The target was a PIN domain-containing protein from Candidatus Thermoplasmatota.

Target sequence: MELVIDANILFSALIKKGVTRELMLNDELNLFTPEYIIDEFFEHISEIENKIHSRKYPLVNVLEELLTESKLSIVPLDDIRPYIAEARKISPDLDDALYFAAALKLKCGIWSNDKKLKNQKYVDVYTTYDLIKML

Starting binder sequence: MSELKEILKKLFLEYLSLVPIYRQFYAQISKKGGDDKEKEELKELKKEVKELFKELRKLIEEYLEEKEKKKKQ

This is the structural model for those sequences.
């Protein structure tokens, strides 16, 4: 099953052990995210680290484990670019439009807990709860 | 700050591009068995993945230290 993830899915998996991290490591899921997620990560890296502070493991250790063990791939901006105009008609918010553009390019759904992304009919959007029920 | 962030983004992208290649090769060898040359290539690729993340870790830690300094000002 192929899914585009948003930044909050990645951040939730980094912050603590839980269902999100286990689902990202599920071999049945092939995960994709636009290259822009790297910018989002570094914009929020201090917040993410602060939320982990109750753990003995540094952020970099969790990041290494998650990125090596999950089937996550980056979608280059050049591959997404032809789909951005169509995606902006679905979602005027530029950040959300990049996730829609990646999903349109790959012809797959989006994994996001932002239920506002469901307010359109062109791309399937799955919450974490939806994925638990399907797998 | 701007230069460190750009170096980090480039290195992060290299890492995320390399890991899927390693994972796919590992899976092929585990499933079909590999000869000695293929097994050696897999070890070298694993070493590259580890070395690349070692550099990424160092730069991430520098970036976090710089952000903490700015927060105190």
């Amino acid at each position: 099953m192929e899914l585009v993830i948003d930044a909050n899915i990645l951040f939730s998996a980094l912050i603590k052990k839980g269902v999100t991290r286990e689902l990202m490591l599920n071999d049945e899921l092939n995960l994709f995210t636009p290259e822009y997620i790297i910018d989002e990560f570094f914009e929020h890296i201090s917040e993410i680290e602060n939320k982990i502070h109750s753990r003995k493991y540094p952020l970099v250790n969790v990041l290494e484990e998650l990125l090596t063990e999950s089937k996550l791939s980056i979608v280059p901006l050049d591959d997404i670019r032809p789909y951005i105009a169509e995606a902006r008609k679905i979602s005027p918010d530029l950040d959300d439009a990049l996730y829609f553009a990646a999903a349109l390019k790959l012809k797959c759904g989006i994994w996001s807990n932002d239920k506002k992304l469901k307010n359109q009919k062109y791309v399937d959007v799955y919450t974490t709860y939806d994925l638990i029920k399907m797998l | 700050m701007s230069e460190l962030k750009e170096i980090l983004k480039k290195l992060f992208l290299e890492y995320l591009s390399l890991v899927p290649i390693y994972r796919q090769f590992y899976a092929q060898i585990s499933k079909k068995g590999g000869d000695d040359k293929e097994k050696e290539e897999l070890k070298e690729l694993k070493k590259e993945v580890k070395e690349l993340f070692k550099e990424l870790r160092k730069l991430i830690e520098e970036y976090l230290e710089e952000k903490e300094k700015k927060k105190k000002q």

Binding was never measured; every structure and effect described here is a computational prediction.

## Design 1: Leu16

With methionine in place of the binder's Leu16, on its first helix, computed binding went up. Leucine had touched target Ile38, Leu67 and Ile74; methionine traded Ile38 for Leu72, while neighbouring binder residues lost some contacts. Its flexible, unbranched chain may have fitted this hydrophobic patch more easily. This design became the running best.

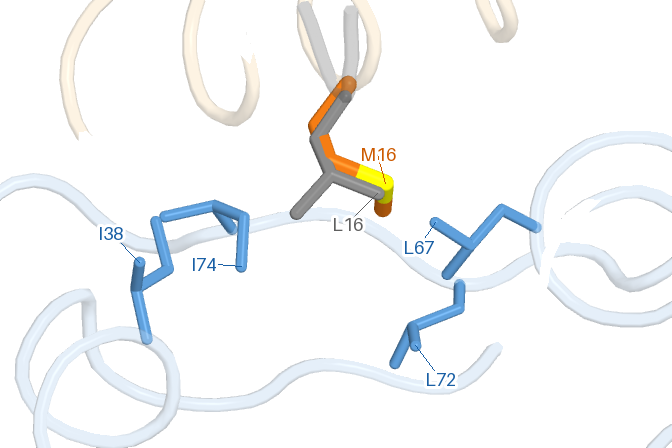
Methionine (orange) in place of binder Leu16 (gray), with target Ile38, Leu67, Leu72 and Ile74 in blue. The close-ups each come from a single predicted structure, whose polar contacts are dashed; a bond that most other predictions lack is treated as absent in the text.

## Design 2: Leu8, Tyr15 and Lys67

This binder combined glutamine in place of Leu8, asparagine in place of Tyr15 and leucine in place of Lys67. The predicted effect was strongly negative, and all were discarded. Leu8 had rested against target Phe42, Tyr15 had touched target Leu67 and hydrogen-bonded to Thr68, and the binder's Lys67 had only grazed the surface. The variant could not be placed reliably. Losing hydrophobic surface from the first helix was a plausible cause, but no mutation could be singled out.

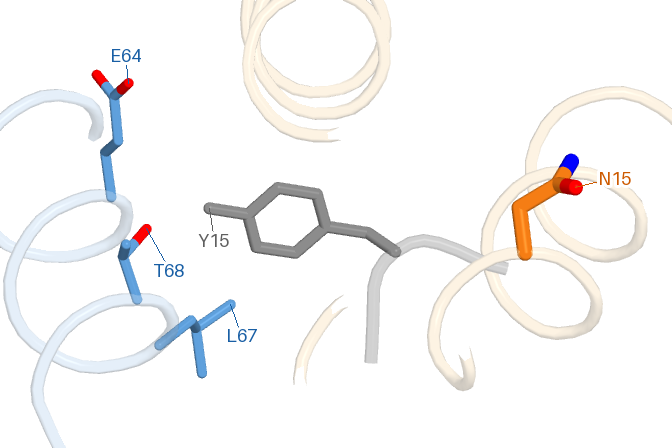
Asparagine in place of binder Tyr15, overlaid on the earlier design's pose, with target Glu64, Leu67 and Thr68.

## Design 3: Met16

Phenylalanine in place of the binder's Met16 lowered computed binding, so methionine stayed. The ring reached the same target residues, Leu67, Leu72 and Ile74, while binder Arg23 rearranged its hydrogen bonds to the target backbone. The contacts did not explain the drop, though this patch may suit a flexible chain better than a rigid ring or branched leucine.

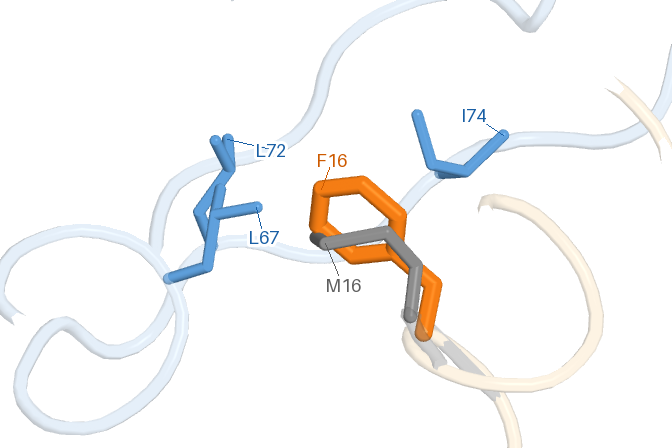
Phenylalanine in place of binder Met16, with target Leu67, Leu72 and Ile74.

## Design 4: Glu65

Phenylalanine in place of Glu65, on the binder's second helix, left computed binding about level and was not kept. Neither side chain engaged the target consistently, so the ring probably had nothing to bury itself against. New contacts from binder Leu13 and Lys67 brought no evident benefit.

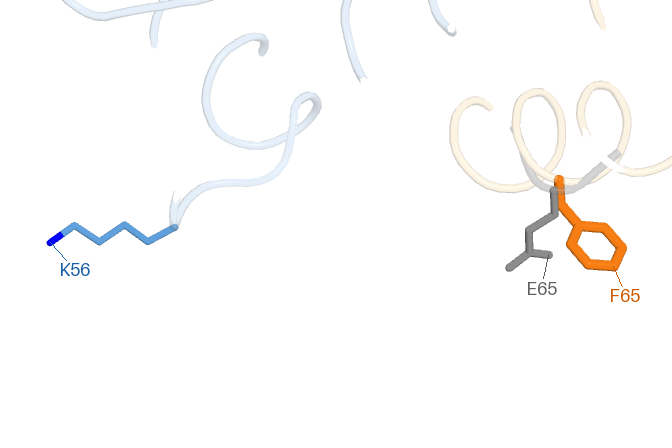
Phenylalanine in place of binder Glu65, with target Lys56.

## Design 5: Arg23

With lysine in place of Arg23 on its first helix, the design was expected to be a weaker binder and was set aside. Arginine had formed a salt bridge with target Asp27 and hydrogen bonds to the backbone of Thr68 and Glu69. Lysine bonded to the backbone of Thr68 and Ser70 but lost the bridge, and binder Val19 lost its contact with Thr68. Keeping the positive charge did not preserve the interactions.

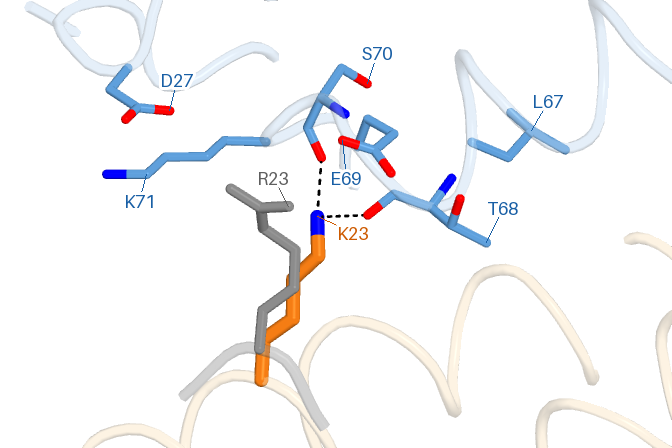
Lysine in place of binder Arg23, with target Asp27 and Leu67 through Lys71.

## Design 6: Tyr15

Glutamine in place of the binder's Tyr15 sent computed binding sharply down, and tyrosine was retained. Tyrosine had lain against target Leu67 and hydrogen-bonded to Thr68; with glutamine, the binder's position became uncertain. Glutamine can also form hydrogen bonds, so the missing ring was the likelier cause, which would fit asparagine in design 2 as well.

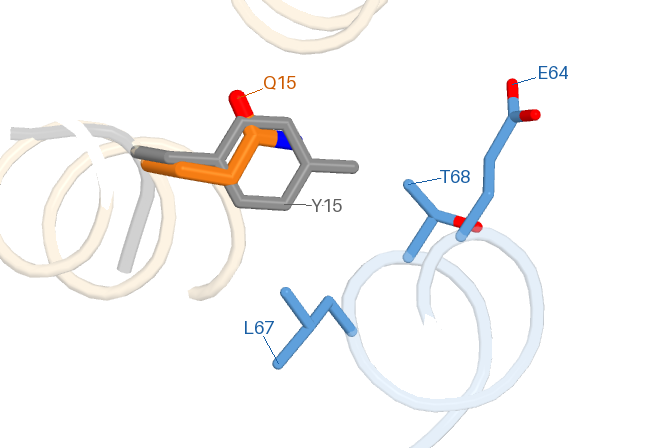
Glutamine in place of binder Tyr15, with target Glu64, Leu67 and Thr68.

## Design 7: Phe12

Leucine in place of Phe12, on the binder's first helix, had a positive predicted effect. It kept the contacts with target Ile38, Phe41 and Phe42 but no longer reached Leu63 or Leu67. Binder Lys9 and Met16 regained target Phe42 and Ile38, respectively, although binder Ile60 lost Phe42 and Tyr15 now touched target Thr68 without a hydrogen bond. The smaller side chain may have let its neighbours settle more comfortably. Leu12 joined Met16 in the running best.

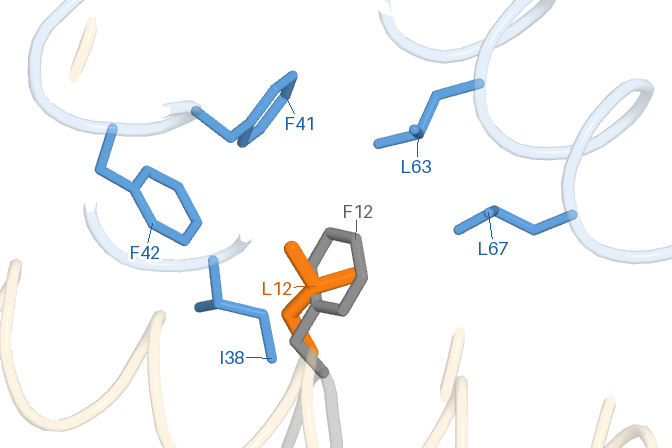
Leucine in place of binder Phe12, with target Ile38, Phe41, Phe42, Leu63 and Leu67.

## Design 8: Lys9

With leucine in place of the binder's Lys9, computed binding fell steeply, and the mutation was dropped. Lysine had stretched from the first helix across target Ile38, Asp39 and Phe42, forming a salt bridge with Asp39. Leucine touched only Ile38, and binder Leu12, Leu13 and Met16 also lost hydrophobic contacts. The site apparently needed both a hydrocarbon stem and a charged tip.

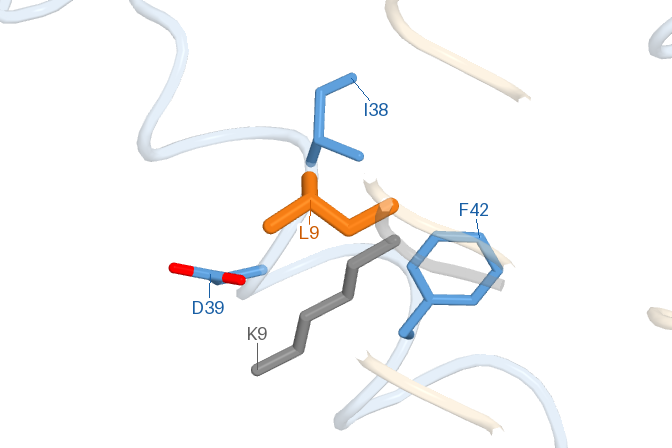
Leucine in place of binder Lys9, with target Ile38, Asp39 and Phe42.

## Design 9: Arg23

Asparagine in place of the binder's Arg23 had a roughly neutral predicted effect, and arginine stayed. In the running best, arginine hydrogen-bonded to the backbone of target Ser70 and touched Lys71, whereas asparagine merely brushed Thr68. Those contacts seemed dispensable. Lysine had fared worse in an earlier binder that had the Asp27 salt bridge to lose, which might explain the difference.

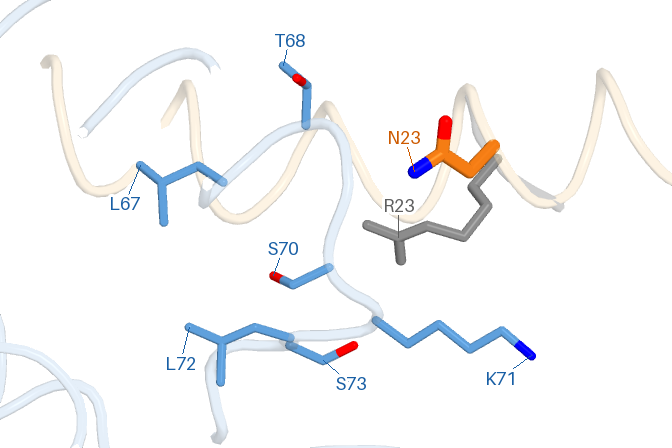
Asparagine in place of binder Arg23, with target Leu67, Thr68 and Ser70 through Ser73.

## Design 10: Val19

With leucine in place of Val19, on the binder's first helix, computed binding hardly moved. The longer side chain made firm contact with target Leu67 and Thr68, which valine had only skimmed. However, binder Tyr15 lost target Thr68 and binder Leu64 lost target Glu49, perhaps cancelling the gain. Valine was retained.

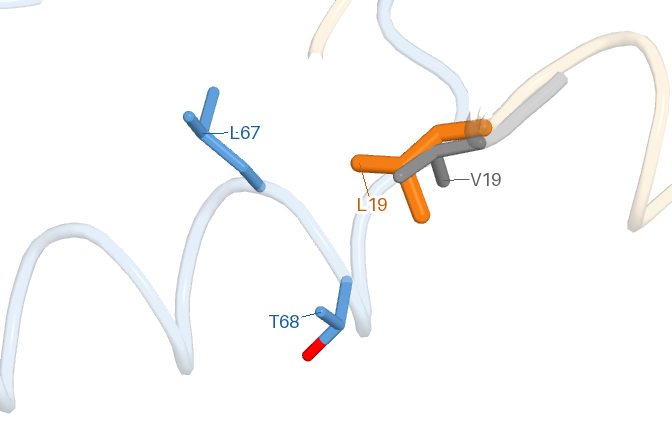
Leucine in place of binder Val19, with target Leu67 and Thr68.

## Design 11: Glu44, Glu61 and Glu66

The binder's second helix received lysine in place of Glu44, isoleucine in place of Glu61 and methionine in place of Glu66. The result was expected to be a stronger binder and became the running best. Glu61 had scarcely reached target Val60, whereas isoleucine lay against target Tyr57. Positions 44 and 66 made no lasting contact before or after. The new hydrophobic contact may have helped, as may shedding negative charge opposite an acidic target surface, but no mutation was tested alone.

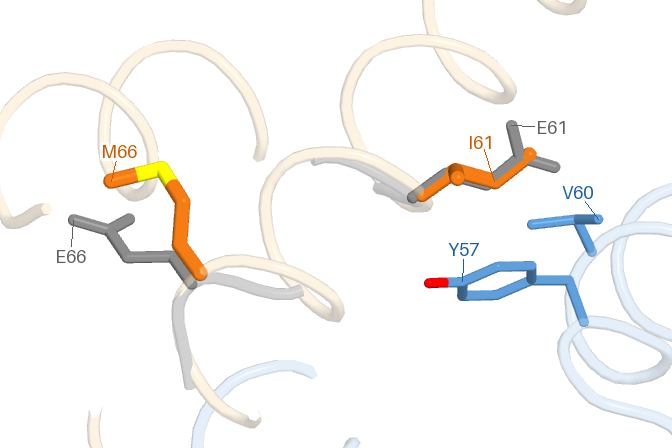
Isoleucine in place of binder Glu61 and methionine in place of Glu66, with target Tyr57 and Val60.

## Design 12: Arg57

Methionine in place of Arg57, on the binder's second helix, had a large negative predicted effect and was rejected. Arginine had leaned on target Val60, hydrogen-bonded to Asn61 and formed a salt bridge with Glu64. The variant had no dependable placement. Methionine offers a long nonpolar chain but no charge or hydrogen-bond donor, suggesting that arginine's polar end mattered.

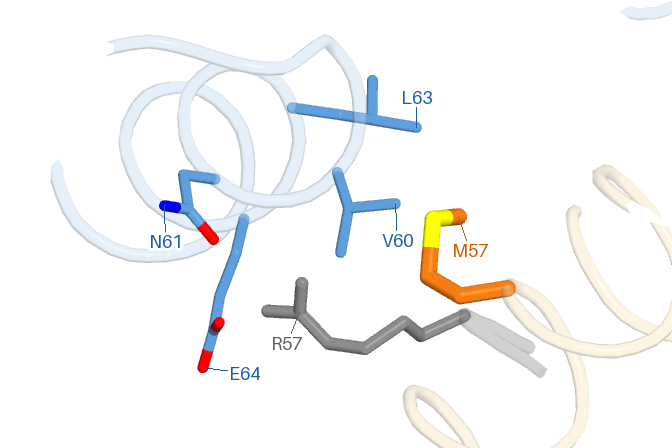
Methionine in place of binder Arg57, with target Val60, Asn61, Leu63 and Glu64.

## Design 13: Asp35, Phe53 and Lys54

This binder carried threonine in place of Asp35, tryptophan in place of Phe53 and alanine in place of Lys54. Computed binding was essentially unchanged, and none was kept. On the second helix, tryptophan preserved phenylalanine's contacts with target Val60, Leu63 and Glu64 and added a hydrogen bond to Glu64, while binder Arg57 lost its salt bridge to that residue. Positions 35 and 54 remained outside the interface.

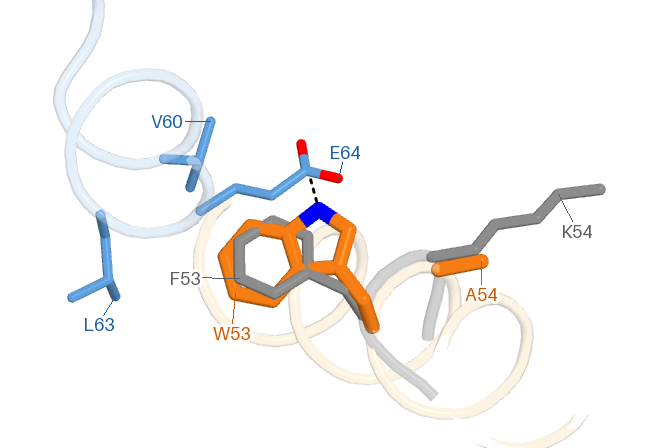
Tryptophan in place of binder Phe53 and alanine in place of Lys54, with target Val60, Leu63 and Glu64.

## Design 14: Phe53

For tryptophan in place of the binder's Phe53 alone, the predicted effect was negligible, so phenylalanine stayed. Again a hydrogen bond to target Glu64 appeared and the salt bridge from binder Arg57 vanished. Binder Ile61 gained target Val60, while binder Met16 lost target Leu72. The exchanges appeared to balance.

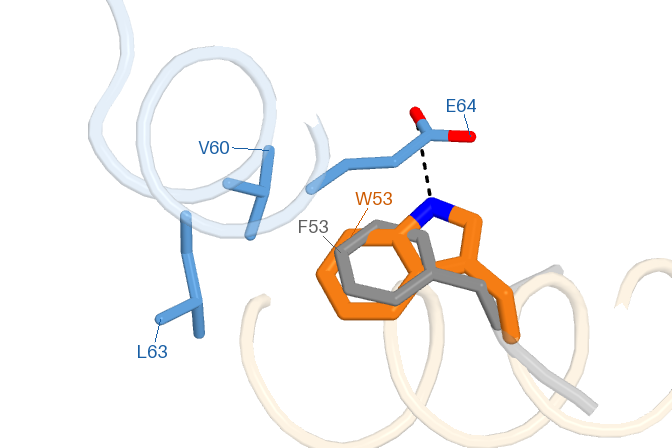
Tryptophan in place of binder Phe53, with target Val60, Leu63 and Glu64.

## Design 15: Asp35

On its own, threonine in place of the binder's Asp35 made little difference to computed binding and was not carried forward. Neither residue at this loop position had a persistent partner on the target. With design 14, this suggested that design 13 had hidden no large opposing effects.

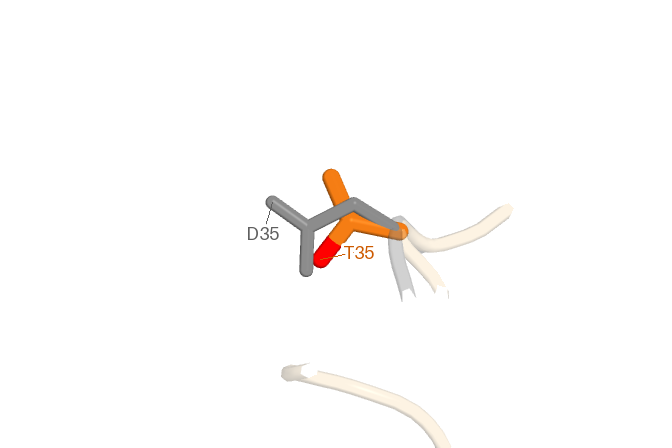
Threonine in place of binder Asp35, with no target residue near enough to draw.

## Design 16: Lys72

With alanine in place of Lys72, near the end of the binder's second helix, computed binding held about steady. Neither side chain stayed in touch with the target, so there was probably little to gain or lose. The running best was unchanged.

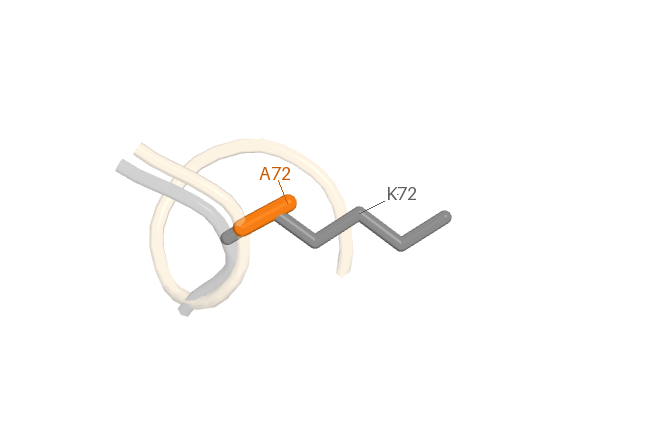
Alanine in place of binder Lys72, with no target residue close enough to show.

## What the predictions favored

The overall best was design 11, expected to be a much stronger binder than the starting sequence. Its changed residues were Leu12, Met16, Lys44, Ile61 and Met66.

Final binder sequence: MSELKEILKKLLLEYMSLVPIYRQFYAQISKKGGDDKEKEELKKLKKEVKELFKELRKLIIEYLEMKEKKKKQ

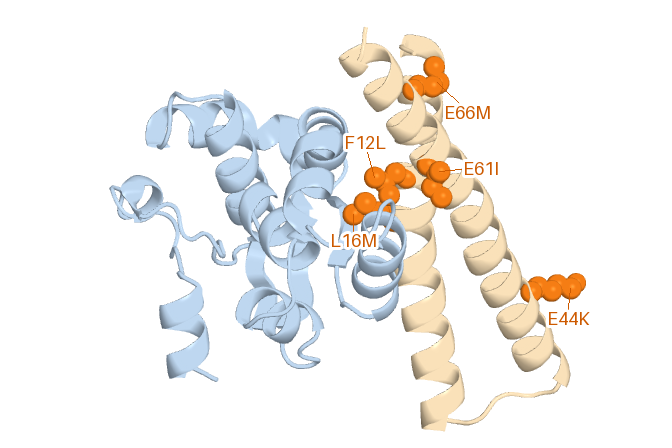
The whole final complex, with the target pale blue, the binder pale orange and side chains that differ from the start as orange spheres.

The predictions favored a binder that covered the target's hydrophobic surface around Ile38, Phe42, Val60, Leu67 and Ile74, with positive side chains meeting the nearby acidic residues. On the binder's first helix, this meant a medium-sized leucine at 12, a flexible methionine at 16, an aromatic tyrosine at 15 and a lysine at 9 to pair with target Asp39. On the second, it meant arginine at 57 facing target Asn61 and Glu64, with either phenylalanine or tryptophan at 53. Isoleucine at 61, against target Tyr57, was supported only in combination with Lys44 and Met66.

The models argued most strongly against making binder Lys9 or Arg57 nonpolar, or exchanging the ring of Tyr15 for an amide. They also disfavored phenylalanine at 16 and lysine at 23, although asparagine was tolerated at 23. Single mutations away from the interface changed little, and extra contacts alone did not reliably raise computed binding.